Mutating a minibinder against an archaeal Hsp20 protein

The target is an Hsp20/alpha crystallin family protein from Candidatus Lokiarchaeota.

Target sequence: MALVENEKSKAMQESKTKEEQDEVYYRVFPDMRRRINYEDKKIFIEVSLPGVKKENITLKVLPTWFHLIGRRGHMEYSANQAFGAEVVPEKTKAKYDNGLLEITAYIRDPMDDAKEISL

The 67-residue minibinder starts as: SREFDLQIIEEFIDFFRYMQRVARRGGREAKREELRLMYEFLREQIQNPEVRRELRRLYELFQRFLQ

Folding the sequences together gives this model.
């Protein structure tokens, strides 16, 4: 994967209409770090997206993994990563500031689905 | 590029291995749905038709063997 990143944009984007080069020349995996706080049942993920504007970031979260796309001109950061545990997508939070995307995911608590039975 | 598209294949394979191990509310059926959603999303990111066909082939296999 890393081996290929330097050349991928050149191989590209077939069959699309191309008068000019509005297409991505490079696709790269962003630098990222994941940390799990088991006591708080949170997963913190930091993704470095230098030069990417917030409106060009797409983050999609599923219970066991996430998708991230960040486009900067002719370069596109892309990641598809497992969280490491089952999380609750609708609780997932993200904050983006000047090239650093911070994702907080919350490990699913089975008790959230528990029902209290009246006696 | 083809090489980047092939890396998506590797990520899908790694995800499947992870899905085999993970405990998931809803069991195998919930895992199957999550795998389907990942397949659909990854398919859209792949530009090379041959690699897209390989992703489809893997998806079909993974759906059959998912625990």
């Amino acid at each position: 994967m890393a081996l290929v990143e330097n050349e991928k944009s050149k191989a590209m984007q077939e069959s699309k209409t191309k008068e000019e080069q509005d297409e991505v020349y490079y696709r790269v995996f962003p630098d990222m770090r994941r940390r799990i706080n088991y006591e708080d049942k949170k997963i913190f993920i930091e993704v470095s997206l230098p030069g990417v504007k917030k409106e060009n970031i797409t983050l999609k979260v599923l219970p066991t993994w996430f998708h991230l796309i960040g486009r900067r001109g002719h370069m596109e950061y892309s990641a598809n990563q497992a969280f490491g545990a089952e999380v609750v997508p609708e609780k997932t939070k993200a904050k983006y500031d000047n090239g650093l995307l911070e994702i907080t995911a919350y490990i699913r608590d089975p008790m959230d689905d528990a029902k209290e039975i009246s006696l | 590029s083809r090489e980047f598209d092939l890396q998506i294949i590797e990520e899908f394979i790694d995800f499947f291995r992870y899905m085999q191990r993970v405990a998931r509310r809803g069991g195998r059926e919930a895992k199957r749905e999550e795998l389907r959603l990942m397949y659909e999303f990854l398919r859209e990111q792949i530009q090379n038709p041959e690699v897209r066909r390989e992703l489809r082939r893997l998806y079909e296999l993974f759906q059959r063997f998912l625990q």

The site spans target strands carrying R27, W65, H67 and S78 to A82, along with loops carrying F29, T64 and G84 to E86. All structures here, and all judgments of whether a mutation helps or hurts binding, are computed rather than measured. Each variant is made from the best design so far, the parent.

We begin with S1→L at the binder's N-terminus and A23→H in a loop. The starting design has no reliable placement on the target, so neither original residue has contacts to assign. In a word, the prediction is neutral. The two bulkier side chains leave the placement uncertain, and neither is kept.

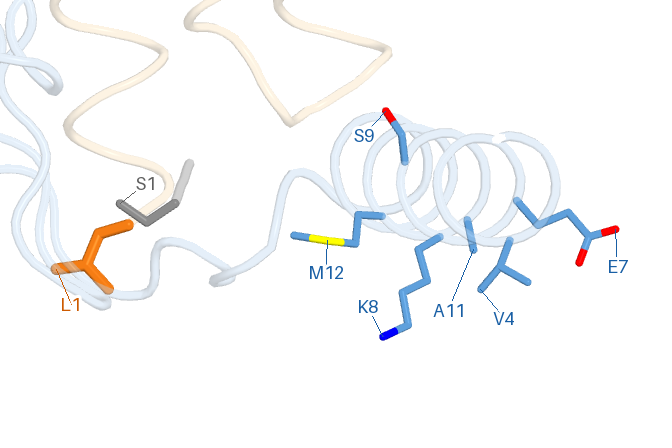
Binder S1→L near target E7, K8 and M12, with the old side chain gray, the new one orange and target residues blue. Only one of the repeated predictions is pictured each time, with dashes for its possible hydrogen bonds; the discussion ignores those that don't recur across predictions.

A23→R puts a long, positive side chain at the same loop position. Against the parent, predicted binding is equivalent. There is still no trustworthy interface, and alanine stays.

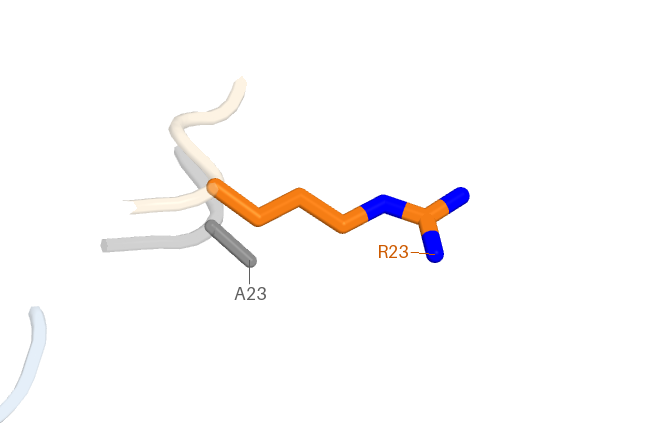
Binder A23→R, with no target residue near enough to draw.

E11→T exchanges an acid in the binder's first helix for a short, neutral side chain. With it introduced, predicted affinity holds steady. The docking remains unresolved, so E11 is retained.

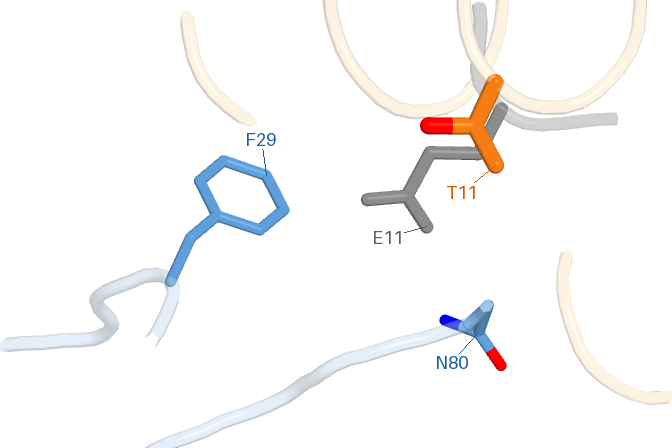
Binder E11→T with target F29 and N80.

A23→Q offers the binder's loop an uncharged amide that can hydrogen-bond. This variant is expected to bind much as before and is set aside. Like histidine and arginine, glutamine here fails to settle the binder on the target.

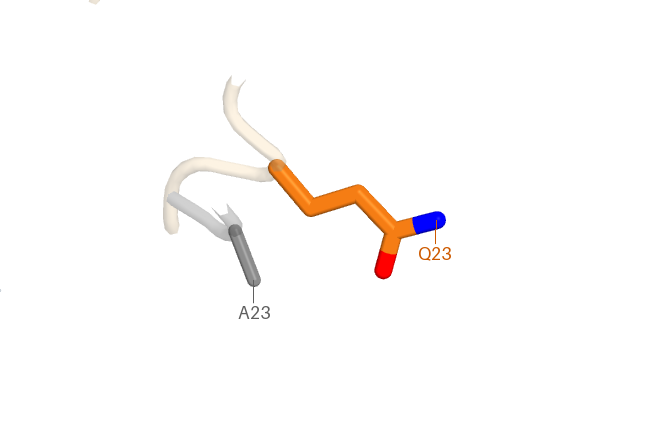
Binder A23→Q, with no target residue within drawing range.

E3→D shortens an acid early in the binder's first helix while preserving its charge. I would call the computed effect neutral. Again there are no dependable contacts to interpret, and the starting design remains the parent.

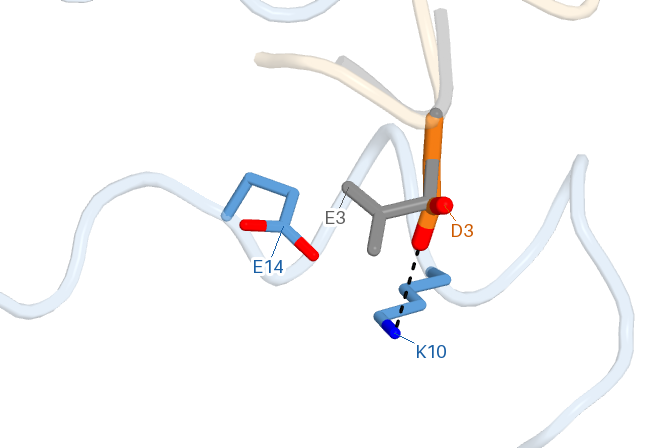
Binder E3→D near target K10 and E14, with the old binder superposed on the new pose.

F15→M and Y18→G together remove two aromatic rings from the binder's first helix, neither with a known partner. Compared with the parent, predicted binding is far better, and both are carried forward. A defined complex now emerges, with M15 lying against target W65, N80, Q81 and A82, while G18 has no persistent contact. Flexible methionine may fit this patch better than a rigid ring, and losing tyrosine may remove an obstruction, but this variant cannot separate the two effects.

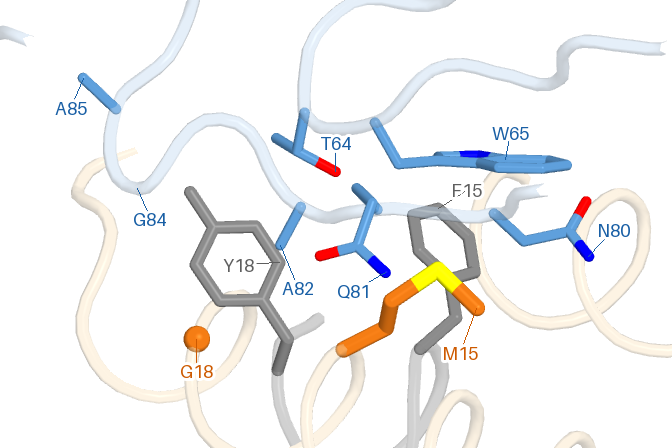
Binder F15→M and Y18→G with target T64, W65, N80, Q81, A82, G84 and A85.

F41→T, in the binder's second helix, replaces a ring resting on target W65 and H67. Predicted affinity rises sharply, making this the parent. Threonine keeps both partners. Elsewhere, the binder's S1 backbone and Q47 gain hydrogen bonds to target R27, while binder Q45 loses one to H67. My reading is that a smaller side chain against these two rings lets the whole binder seat more comfortably.

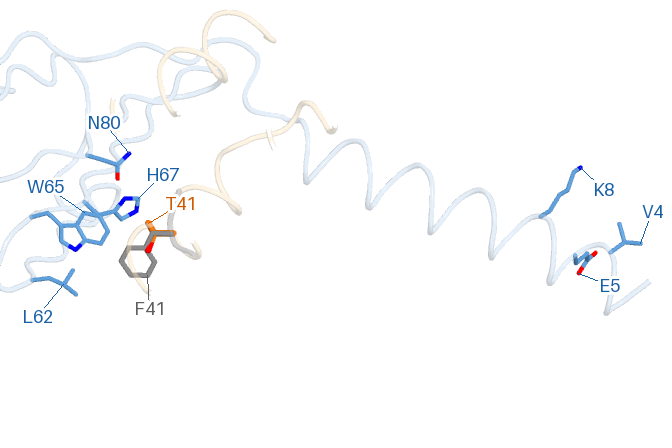
Binder F41→T among target residues including L62, W65, H67 and N80.

Q47→R changes the binder loop residue that now leans on target R27 and hydrogen-bonds to it. The variant is modelled to bind about as before, so Q47 stays. Arginine still contacts R27 but trades the hydrogen bond for two positive charges close together. The contacts do not explain why that costs so little.

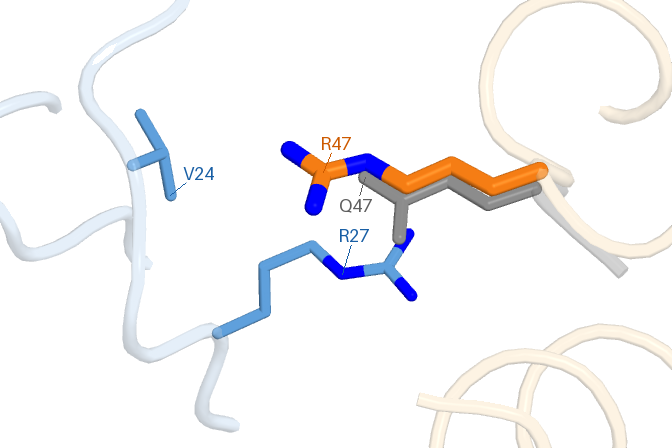
Binder Q47→R with target V24 and R27.

S1→N alters the binder residue whose backbone hydrogen-bonds to target R27. The predicted verdict is neutral, and serine remains. Asparagine makes the same bond, presumably because a main-chain interaction depends little on the side chain.

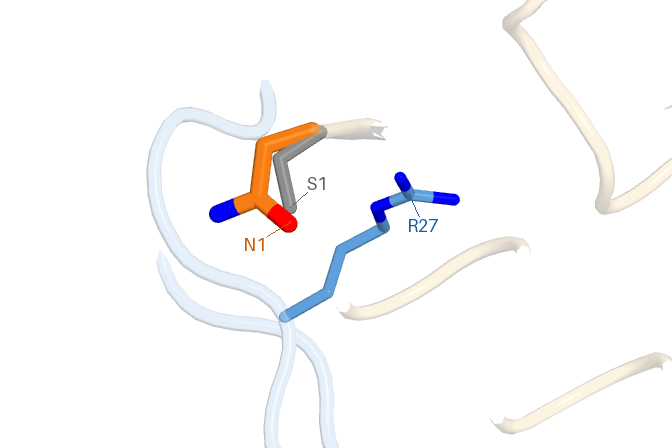
Binder S1→N beside target R27.

G18→S adds a small side chain where the parent's first helix only grazes target A82. Predicted binding is better than the parent's, and serine is adopted. S18 itself just brushes A82 and G84. Binder M19 now meets target T64, and the binder backbone at S1 and R24 gains hydrogen bonds to target E7 and E86, respectively. In exchange, binder E11 loses its contact with target F29 and its bond to the N80 backbone, and binder V22 leaves E86. Serine may steady the helix better than glycine while remaining small enough to fit.

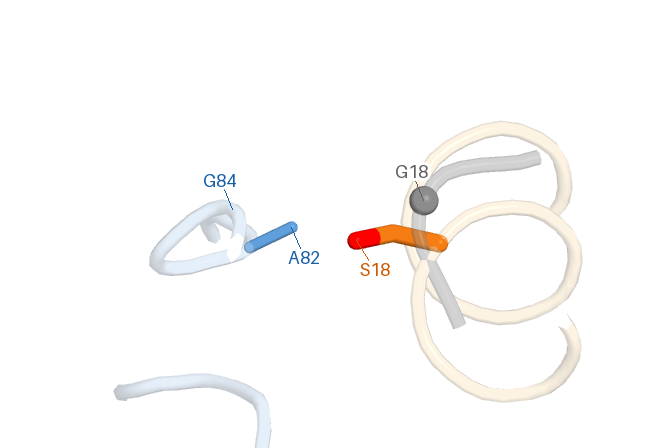
Binder G18→S with target A82 and G84.

E11→R reverses the charge of a binder residue that sits against target N80 and hydrogen-bonds to it. Computed affinity is essentially unchanged, and glutamate stays. Arginine only skims N80 and Q81, and the bond from binder S1 to target E7 disappears. Neither lost hydrogen bond seems essential.

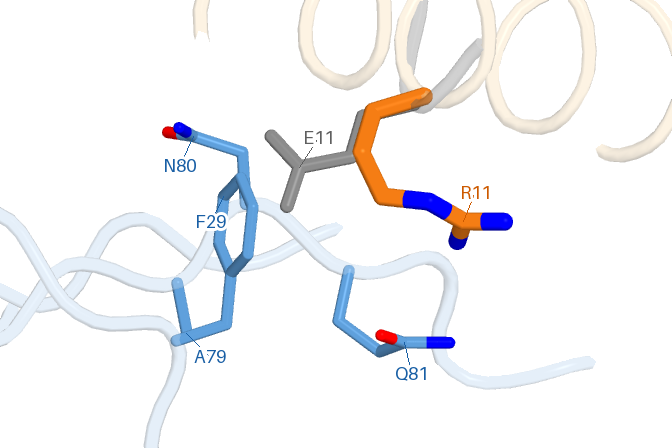
Binder E11→R with target F29, A79, N80 and Q81.

V22→R and Q45→N alter both interface helices. Binder V22 nestles against target T64 and A85, while Q45 hydrogen-bonds to target S78 and N80 and, through its backbone, to R27. This variant is predicted to bind far more loosely and is dropped. R22 contacts target G84 and bonds to its backbone, and N45 keeps R27 but exchanges S78 and N80 for H67. Binder F4 and Q7 come off target F29, although binder R24 gains a salt bridge to E86. Losing valine's compact hydrophobic fit or glutamine's reach could each explain the decline.

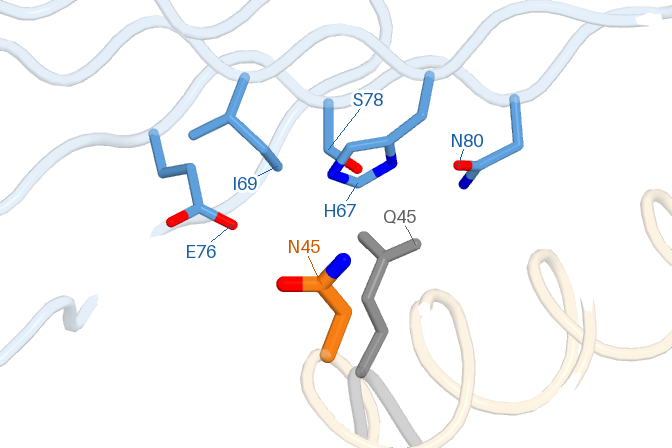
Binder Q45→N with target H67, I69, E76, S78 and N80.

R24→Q removes a charge from the binder's loop, where the backbone hydrogen-bonds to target E86. In short, the prediction is neutral, and R24 remains. That bond survives, though the one from binder S1 to target E7 does not. The positive charge appears dispensable despite the nearby acid.

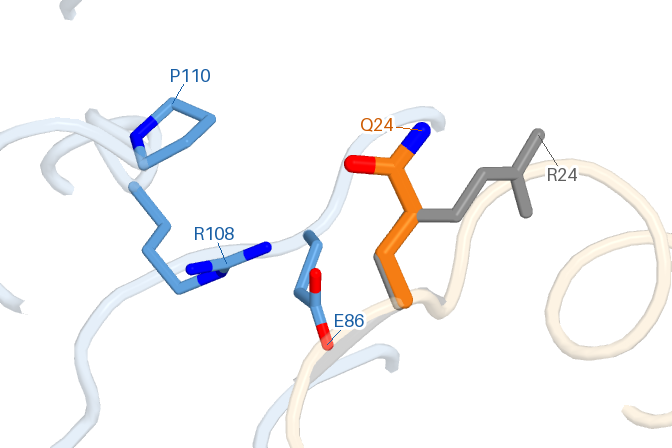
Binder R24→Q with target E86, R108 and P110.

R24→V and T41→F combine a change at that E86 contact with the return of a ring where threonine meets target W65 and H67. Relative to the parent, predicted binding is far worse, and neither is kept. V24 touches E86 without the backbone bond, F41 lies against target K60 and W65, and binder M19 and V22 both lose target T64. I suspect phenylalanine, since removing it alone helped so much earlier, but valine may contribute.

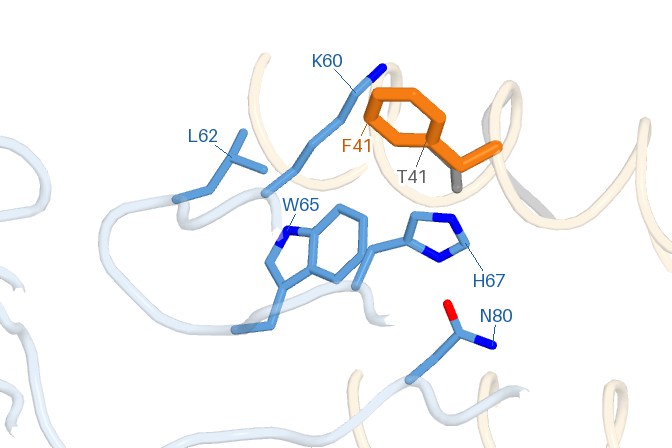
Binder T41→F with target K60, L62, W65, H67 and N80.

S18→Y restores the binder's original tyrosine where serine lightly touches target A82 and G84. With it introduced, predicted affinity falls steeply, so serine stays. Locally tyrosine looks attractive, contacting target T64, A82 and G84 and hydrogen-bonding to the G84 and A85 backbones. But the binder shifts, its S1 losing target E7 and R27 and its F4 losing V28. The ring probably fits only by displacing the rest of the interface, which suggests that its earlier removal mattered.

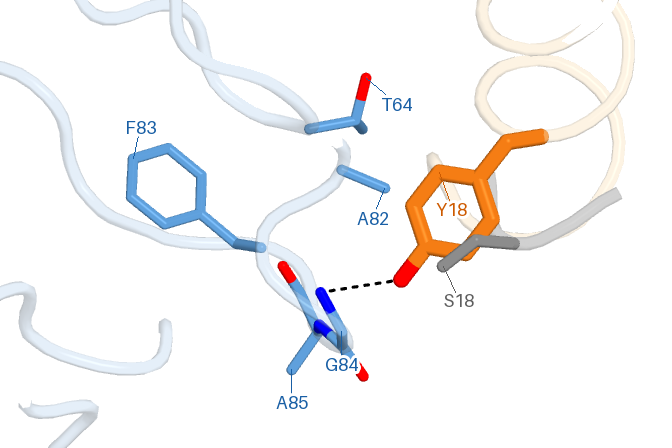
Binder S18→Y with target T64, A82, F83, G84 and A85.

M19→Q puts a polar amide where the binder's methionine rests on target T64. The variant is expected to bind more loosely and is not kept. Glutamine hardly reaches T64, binder V22 slips from T64 toward E86, and the binder's backbone bonds to target E86 and E7 are lost. Methionine's nonpolar contact likely helps hold this end of the helix in place.

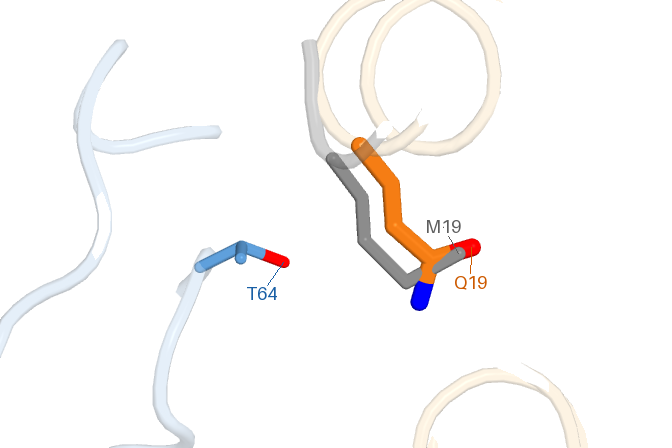
Binder M19→Q beside target T64.

The best design overall carries F15→M, Y18→S and F41→T. It has a confidently modelled interface and is predicted to bind far better than the start.

Final sequence: SREFDLQIIEEFIDMFRSMQRVARRGGREAKREELRLMYETLREQIQNPEVRRELRRLYELFQRFLQ

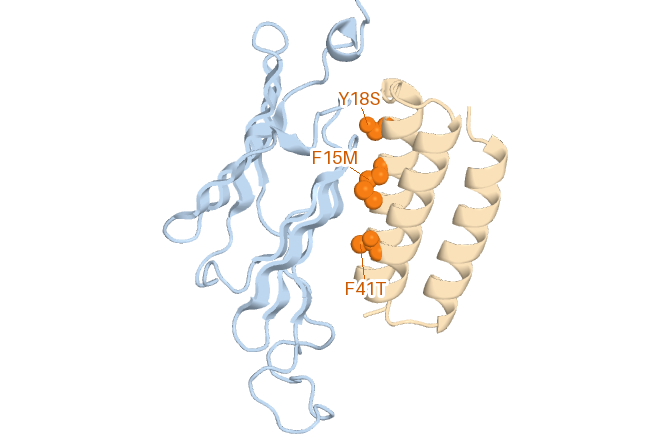
The whole final complex, with the target pale blue, the binder pale orange and side chains changed from the start as orange spheres.

The predictions favor a binder that covers target W65 and its neighbours with aliphatic or small side chains. Binder M15 spans W65 and N80 to A82, compact T41 meets W65 and H67, and L37, M38 and L42 extend the packing. Binder E34 hydrogen-bonds to target T64, which is also covered by nonpolar M19 and V22. Binder position 18 does best small, with serine preferred to glycine.

Around that centre, the favored design sets F4 against target R27 to F29, engages R27 through acidic D5 and polar Q47, and reaches target S78 and N80 with Q45. Its loop backbone bonds to target E86, and its R25 pairs with target D113. Several of these residues were never varied, so their importance is inferred from the model, while binder positions 1, 11, 24 and 47 each tolerate a polar substitution. The predictions argue against aromatic bulk at 18 or 41, glutamine at 19, and arginine at 22 combined with asparagine at 45. They favor keeping the whole binder seated over adding contacts at any one residue.